Designing a minibinder for a Nudix hydrolase domain-containing protein

The target is a Nudix hydrolase domain-containing protein with this sequence: MTDTPDFAAYIAGLPRVLAGAAALFRDAEGRVLLVEPNYREGWALPGGTVESDDGETPRQGARRETAEEIGLDRPLGRLLAVDWVHGPDRPPLVAYLYDGGVLTEDDLKAIRLQEEELLSWRLVPREELTAHLLGALGRRVLAALDVLAEGSGTAELENGHRVG

The starting minibinder is: MRRFRFLRKLAVIKIKDSSGRTIGVIKVSIVEDANGNRYLRIEPELYDRDGEIYLFRYFIIRIR

Predicted complex (target, then binder):
């Protein structure tokens, strides 16, 4: 049908949401692996934007970003948190946070930072996380740690605040 | 399935506002499709003040 291009234009016009995906790695003491971007202030989890236009899922994106950023390529565990991030002057973002598991000392020695983007990495205990992570990200990580400690279901968050 | 796989990161170029503050980056890399064709990927990204992604784009240019 000559009207087939109308369907493509319809799809292109639908509302869109950015998706982010990250992985929560810990050491044996429960300290969280953070990375230090060279292009902004503050620390982050290994992770990045989901390349959904390229057929990537959030789980795949978190694994890919981990491999690219810290050189560790491994299957991720369960989904710990989903966070709807929004505000008056930004498009909405859905952020997925997966269990990265516990890194051994050999895993830590094998870390290879992506030097074009990252200055350093650090293991940060729970009580220092909010000094490293800004805004919703800090609350999201704390909620994810609570899920792991309690054995509860995935945390549903809005701007890092528990809503379910 | 993914259309492209990452081969090499070539550059991360900082985007600055008029005061010199970094507000984002342009990531430049080489990627490859399933047939072995190679592309230049150009990926502007902007971040809000808390470091959450605010704008994400990418452009693909075939180089072989």
């Amino acid at each position: 049908m000559t009207d087939t291009p109308d369907f493509a234009a319809y799809i292109a016009g639908l509302p869109r949401v950015l998706a982010g995906a990250a992985a929560l790695f810990r050491d044996a003491e429960g300290r969280v692996l953070l990375v230090e971007p060279n292009y902004r202030e503050g620390w982050a989890l290994p992770g990045g934007t989901v390349e959904s236009d390229d057929g990537e899922t959030p789980r795949q994106g978190a694994r890919r970003e981990t491999a690219e950023e810290i050189g560790l390529d491994r299957p991720l565990g369960r989904l710990l948190a989903v966070d709807w991030v929004h505000g008056p002057d930004r498009p909405p973002l859905v952020a997925y946070l997966y269990d990265g598991g516990v890194l051994t000392e050999d895993d830590l020695k094998a870390i290879r930072l992506q030097e074009e983007e990252l200055l350093s990495w650090r293991l940060v205990p729970r009580e220092e996380l909010t000094a490293h992570l800004l805004g919703a990200l800090g609350r999201r990580v704390l909620a994810a740690l609570d899920v792991l400690a309690e054995g509860s279901g995935t945390a549903e968050l809005e701007n890092g605040h528990r809503v379910g | 399935m993914r259309r492209f796989r990452f081969l090499r990161k070539l550059a991360v170029i900082k985007i600055k506002d008029s005061s010199g503050r970094t507000i984002g980056v342009i990531k430049v890399s080489i990627v490859e499709d399933a047939n072995g064709n190679r592309y230049l990927r150009i990926e502007p990204e902007l971040y809000d003040r808390d470091g959450e992604i605010y704008l994400f784009r990418y452009f693909i240019i075939r180089i072989r």

All structures and binding effects described here are predicted by computer rather than measured in a lab.

What happens when the starting design, our first template, takes V25L in its second strand and E52M in a loop?

Prediction: The modelled interface deteriorates. Leucine keeps the contact with target Y39 and reaches E117. Methionine forms a backbone hydrogen bond to target R90, but gives up glutamate's contact with L93 and its salt bridge with R140. Losing that charge pair may be the cost, though the edits are not tested separately. Neither is kept.

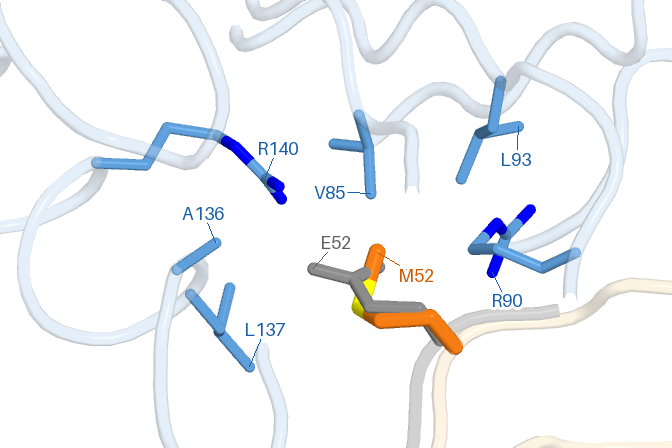
E52M near target R90, L93 and R140, with the old side chain in gray, the new one in orange and target residues in blue. Throughout, dashed lines are the polar contacts of just the one model drawn; the text goes by what most predictions agree on, which may be fewer bonds.

What about the loop edit R3A, with Y47M and D48K in the third strand?

Prediction: The modelled interface deteriorates sharply, and the binder can no longer be placed reliably. In the template, binder R3 hydrogen-bonds through its backbone to target D54, binder Y47 rests against target Y39, and binder D48 pairs with target R90. Lysine would put a positive charge beside that arginine, a plausible source of repulsion. The template stands.

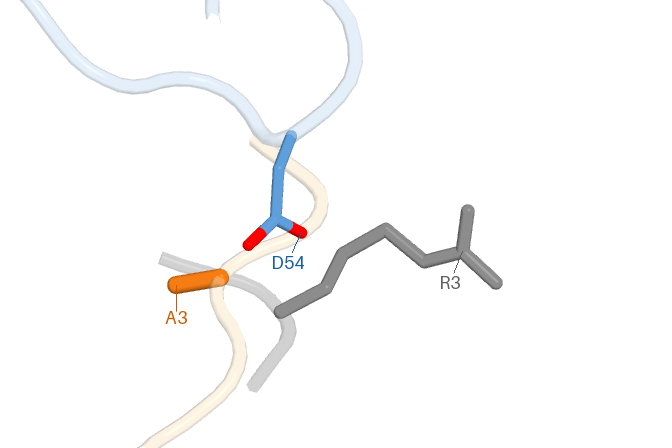
R3A beside target D54, with the variant laid onto the template's pose.

How does the binder respond to K9N in the first strand, D50R in a loop and F56Y in the fourth strand?

Prediction: This variant's modelled interface deteriorates, so it is set aside. Neutral asparagine loses lysine's salt bridge with target E117 and only brushes Q114. Arginine grazes target L134 and G135, where aspartate sat against L134, while tyrosine preserves the contact with target T49. The looser contacts at binder positions 9 and 50 may both contribute.

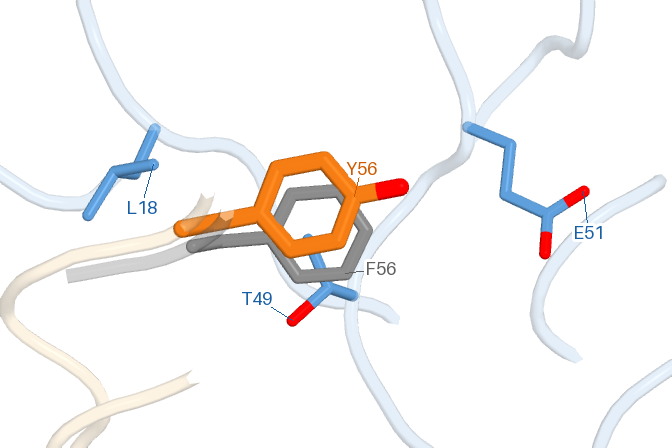
F56Y among target L18, T49 and E51.

What do Y47F and D50E do together?

Prediction: The modelled interface holds about level, and the template stays. Phenylalanine lies against target Y39 as tyrosine did, suggesting that the hydroxyl is dispensable. The longer acid at binder position 50 trades target L134 for contact with G135 and a hydrogen bond to the backbone of A136.

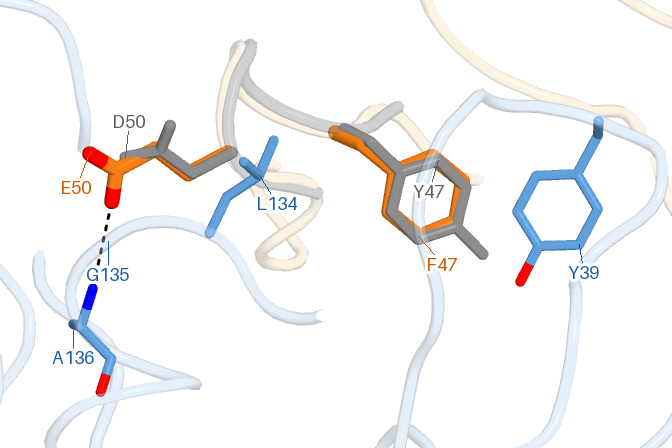
D50E and Y47F with target Y39, L134, G135 and A136.

What follows from K14P in the first strand, T22Y in a loop and Y58K in the fourth strand?

Prediction: The modelled interface improves, and this variant becomes the template. Binder Y58 hardly reached target D53 and D54, whereas lysine forms salt bridges with E51 and D53, a natural match for this acidic loop. Binder Y22 extends threonine's contact with target Y39 to R40. Proline stays against target Y39 but loses lysine's contact and hydrogen bond with N38. Elsewhere, binder F6 meets target E68, and binder V12 and K27 close in on target Y39. The gain belongs to the edits as a group.

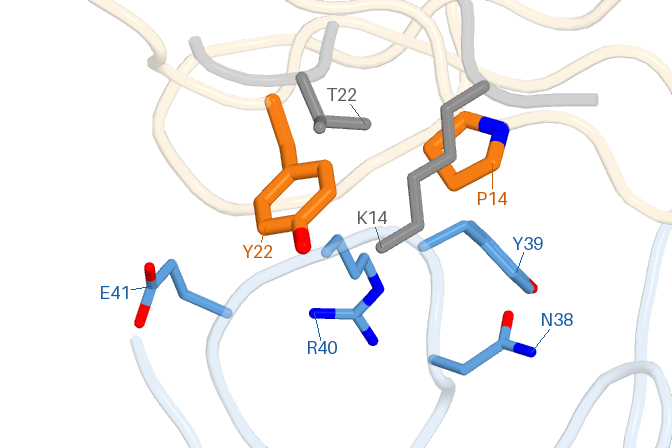
T22Y and K14P beside target N38, Y39 and R40.

Do V25P and the loop edit I53V make a difference?

Prediction: Little changes in the modelled interface, and neither edit is adopted here. Proline retains the contact with target Y39. Valine, like isoleucine, touches target L93 and bonds to R90 through its backbone, which needs no particular side chain. New hydrogen bonds to target Y39 and T49 come alongside lost contacts with D54 and E56.

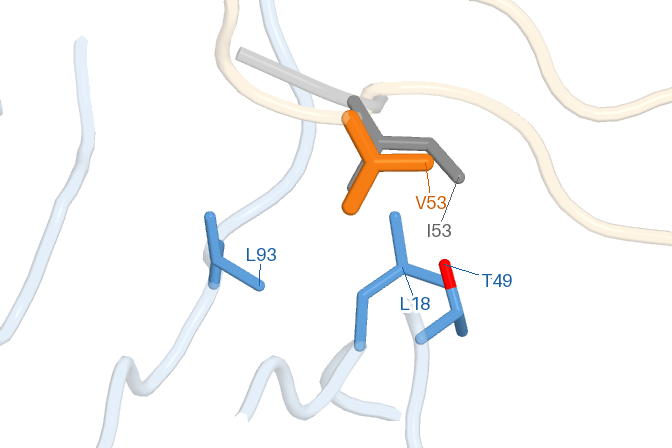
I53V near target L18, T49 and L93.

What if L10E in the first strand joins F56K and K58I?

Prediction: The modelled interface is about as good as before, leaving the template in place. Binder position 10 loses only a faint contact with target E116. Lysine at 56 stays against target T49 and adds a hydrogen bond, while isoleucine at 58 drops the salt bridges with target E51 and D53. Added packing around target E117 and T49 may offset that loss.

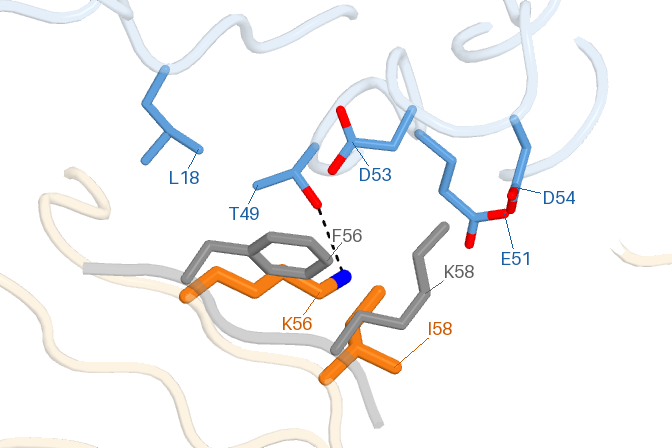
F56K and K58I with target T49, E51 and D53.

How do G24I in the second strand and R41I and E43D in the third fare?

Prediction: The modelled interface deteriorates badly, with no dependable placement for the binder. In the template, binder G24 skims target Y39, while binder R41 pairs with target E51 and binder E43 sits near that same acid. The variant removes the positive partner and leaves a negative charge, which could be unfavorable. Bulk in place of glycine might also interfere. The edits are dropped.

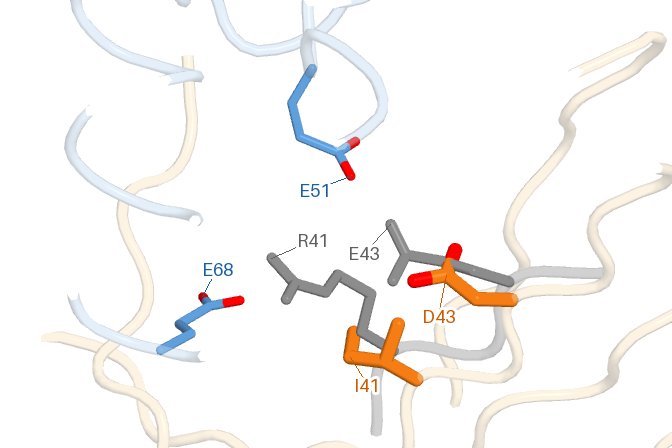
E43D and R41I near target E51 and E68.

What comes of F6L in the first strand with Y22F?

Prediction: The modelled interface neither gains nor loses much, so the template remains. Leucine still meets target E68, and phenylalanine still covers target Y39 and R40. Apparently these contacts need neither a ring at binder position 6 nor a hydroxyl at 22.

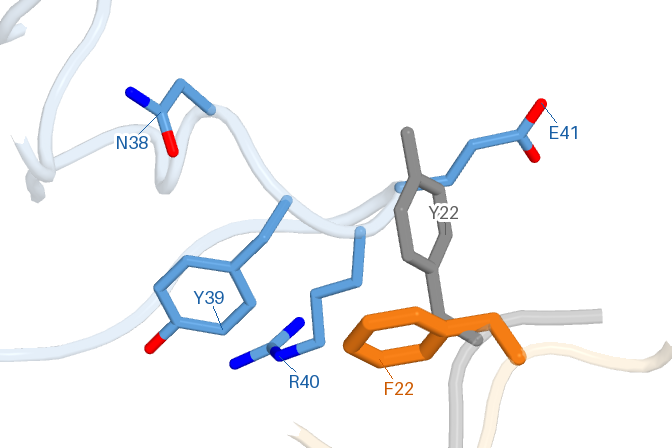
Y22F beside target N38, Y39, R40 and E41.

What happens with M1L at the binder's tip, V12N in the first strand and E52W?

Prediction: A large deterioration of the modelled interface rules this variant out and leaves its position uncertain. Binder M1 only skirted target D54 and G55, but binder V12 nestled against target Y39, E116 and E117, and binder E52 touched target L93 and paired with R140. Polar asparagine may suit valine's site poorly, and bulky, neutral tryptophan cannot replace a salt bridge.

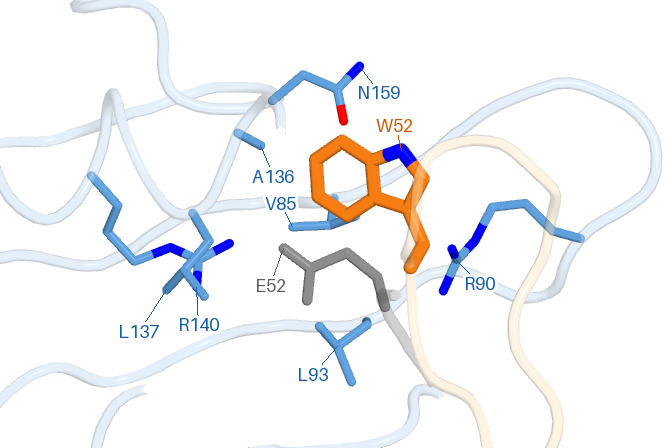
E52W among target R90, L93, L137 and R140.

Where do the loop edit F4I and the strand edits D48L and Y54H lead?

Prediction: The modelled interface deteriorates steeply, and no trustworthy arrangement emerges. The template, which is retained, has a backbone hydrogen bond from binder F4 to target D54. Its D48 pairs with target R90, while its Y54 lies against target R90 and P91. Removing the acid and shrinking the ring together may undo the hold on that arginine.

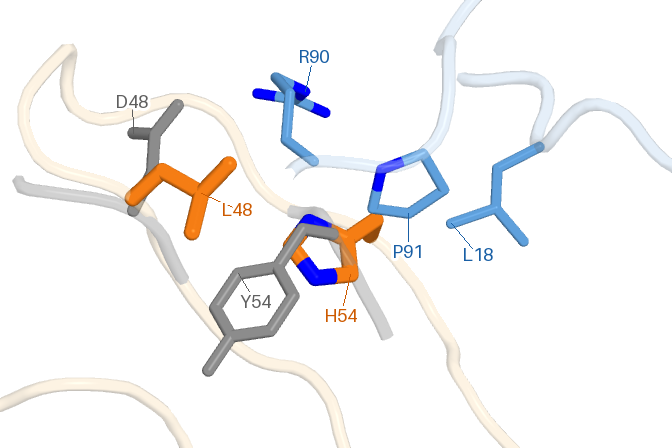
Y54H and D48L with target L18, R90 and P91.

And D48E combined with F56N?

Prediction: Here the modelled interface deteriorates severely, with the binder's placement unresolved, and both edits are discarded. Glutamate keeps the charge that paired with target R90, but its extra length may spoil the geometry. Asparagine replaces the ring against target T49 with a short polar group. Lysine was tolerated there in another variant, perhaps because its long chain can still pack.

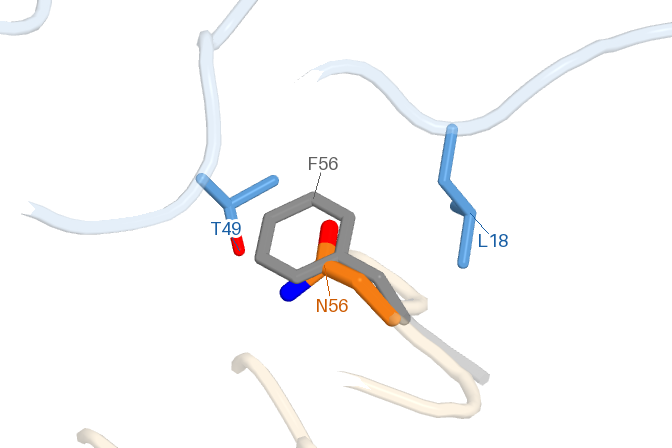
F56N near target L18 and T49.

What is the effect of K9M, Y22T and Y47I?

Prediction: The modelled interface stays roughly even, and the template is unchanged. Methionine keeps the contact with target Q114 and exchanges the salt bridge with E117 for packing against E116. Threonine lets go of target R40 but hydrogen-bonds to the backbone of Y39. Isoleucine largely withdraws from target Y39, suggesting that the ring at binder position 47 is optional.

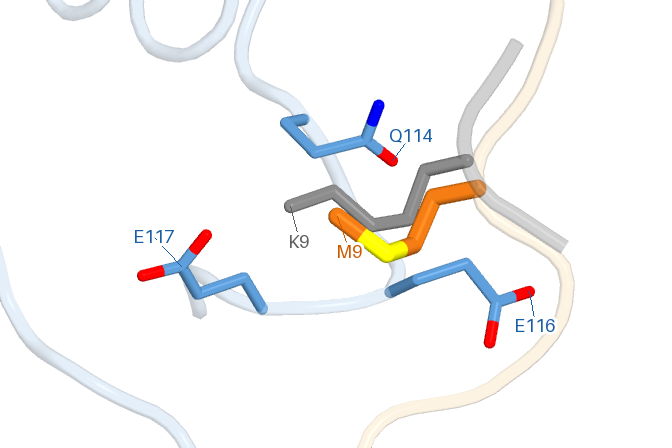
K9M beside target Q114, E116 and E117.

What if K9M and Y47I come with K58Y instead?

Prediction: Again the modelled interface is much the same, and nothing is carried forward. Methionine behaves as before, and isoleucine shifts from target Y39 to R40. Tyrosine surrenders the salt bridges with target E51 and D53. New contacts may compensate: the backbone of binder G51 bonds to target R40, and binder F56 reaches target L18.

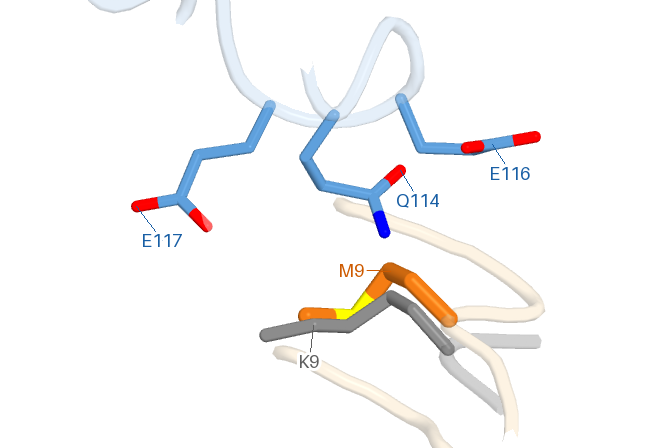
K9M in this variant, with target Q114, E116 and E117.

How does the combination of Y22T, E43K and I53V turn out?

Prediction: The modelled interface improves, making this the new template. Binder E43 held a negative charge near target E51, and lysine turns that into a salt bridge, although it lies near the positive target R64. Binder R41 now pairs with target E68, and binder K58 with target D54. Threonine again trades target R40 for a bond to the backbone of Y39, and valine keeps isoleucine's contacts. Since Y22T and I53V each appeared in variants that changed little, the charge reversal is a tempting explanation, but it is not tested alone.

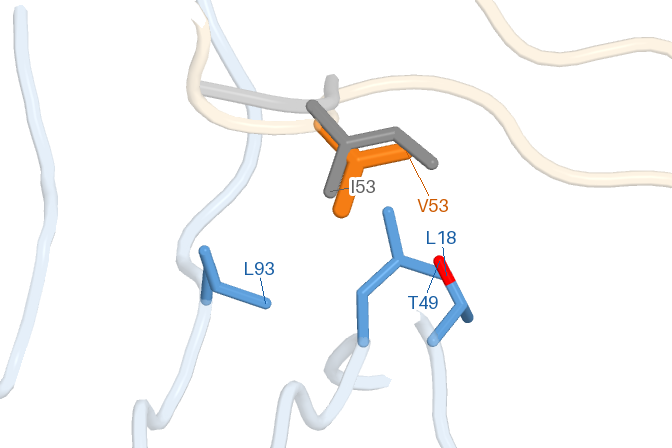
I53V with target L18, T49 and L93.

What does pairing Y47I with Y54W do?

Prediction: With this pair the modelled interface improves, and both edits enter the template. Tryptophan lies against target R90 and P91 as tyrosine did, and its broader ring may cover them better. Isoleucine leaves target Y39 and just brushes R40. Binder T22, D50 and F56 gain contact with target R40, L134 and L18 respectively, while binder V53 loses target L93. Either edit, or this wider settling, could be responsible.

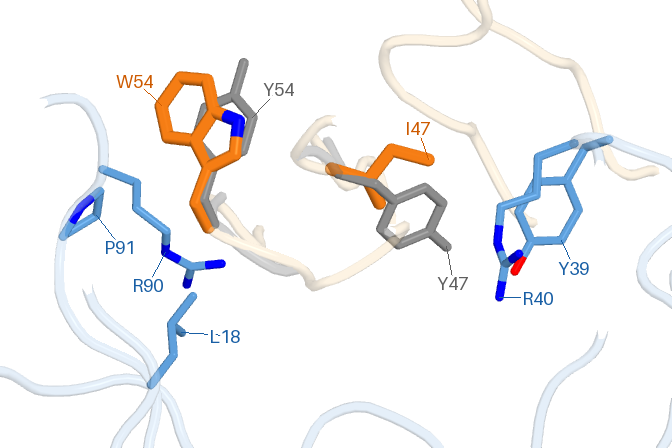
Y54W and Y47I among target Y39, R40, R90 and P91.

What about E52Q, V53F and F56S, running from a loop into the fourth strand?

Prediction: The modelled interface deteriorates greatly, so the template stays. Glutamine reduces the salt bridge with target R140 to a hydrogen bond. Phenylalanine keeps the backbone bond to target R90 and meets T49. Serine still touches target L18 and T49, but offers far less nonpolar surface. Binder R2 also loses its salt bridges with target E51 and D54, so several losses may add up.

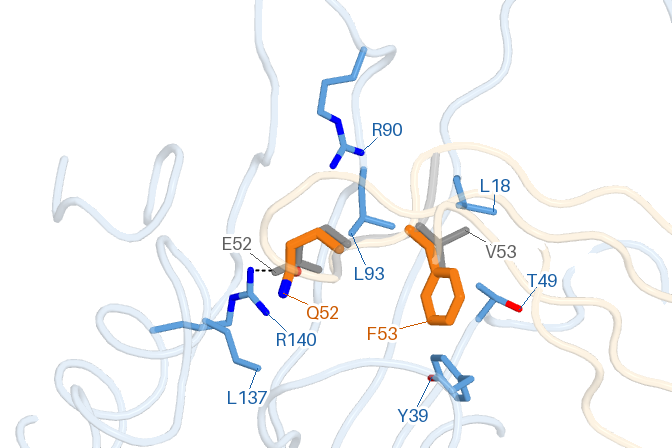
E52Q and V53F near target T49, R90, L93 and R140.

How does V25P fare alongside the loop edit G51N?

Prediction: There is a steep deterioration in the modelled interface, and neither edit is kept. The local contacts do not explain it: proline stays against target Y39, and asparagine gains a closer contact with target R40 and a hydrogen bond to the backbone of E41. Farther off, binder R2 separates from target E51 and D54. V25P was tolerated in an earlier template, so one possibility is that the loop needs glycine's backbone freedom.

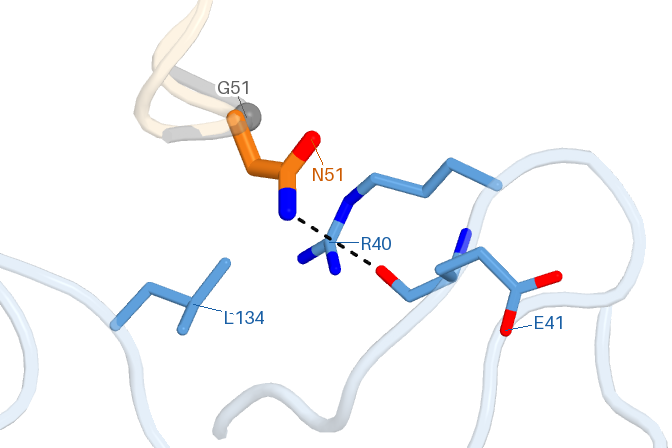
G51N beside target R40, E41 and L134.

What results from R2N in the opening loop, together with K9N and T22M?

Prediction: The modelled interface deteriorates, and the variant is set aside. Binder R2 formed salt bridges with target E51, D54 and E56, while asparagine finds no lasting partner. Binder N9 still touches target Q114 and E116 but loses the salt bridge with E117. Methionine stays against target Y39 and R40 without threonine's hydrogen bond. Less positive charge facing these acidic loops is a likely contributor.

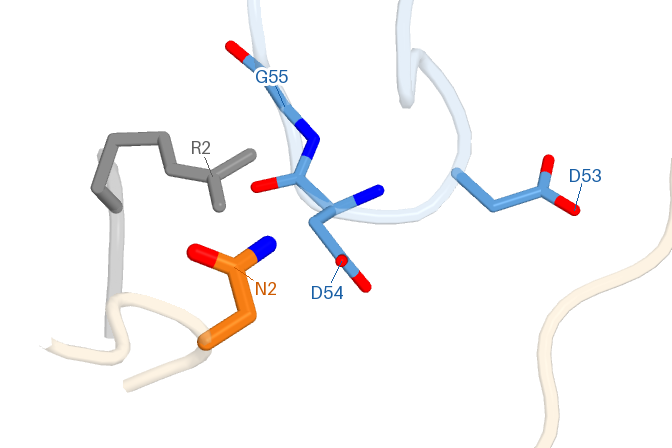
R2N near target D53, D54 and G55, with the old binder laid onto the new pose.

The best design overall carries K14P, E43K, Y47I, I53V, Y54W and Y58K, with position 22 back at its original threonine. Its modelled interface is confidently predicted and greatly improved over the start. Its sequence is: MRRFRFLRKLAVIPIKDSSGRTIGVIKVSIVEDANGNRYLRIKPELIDRDGEVWLFRKFIIRIR

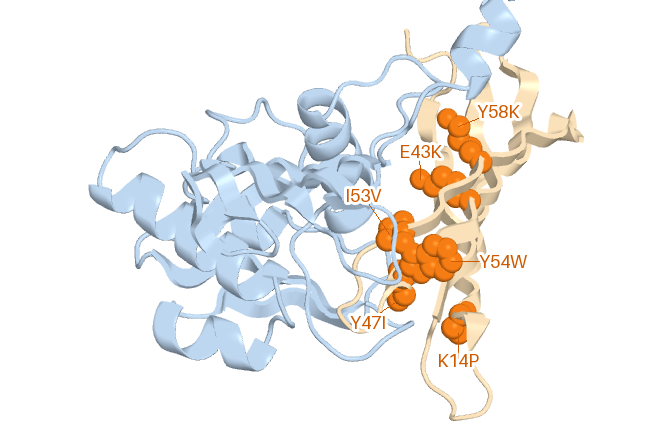
The final complex, with the target in pale blue, the binder in pale orange and side chains that differ from the start as orange spheres.

Against this target, the predictions favor positive side chains facing the acidic loop from E51 to E56. Binder R2, K43 and K58 supply them, with binder R41 pairing with target E68, although K58 can be replaced when other contacts form. Binder K9 and K27 similarly meet target E117. Methionine is tolerated at binder position 9, while both variants with asparagine there fare worse.

Around target R90 and R140, the preferred charge reverses. The predictions favor aspartate at binder position 48 and glutamate at 52, with a broad aromatic ring at 54 against target R90 and P91. Binder position 56 appears to want a side chain large enough to pack well against target T49. Target Y39 is served by modest side chains at binder V12, T22 and V25, and needs no ring at binder position 47.

The predictions argue against removing the acids at binder positions 48 and 52, stripping the arginines from 2 and 41, placing short polar residues at 12 or 56, or replacing G51. Each of these cautions comes from edits made in combination, so the firmer lesson is the overall pattern: match each charged patch of the target with its opposite, and preserve the packing between them.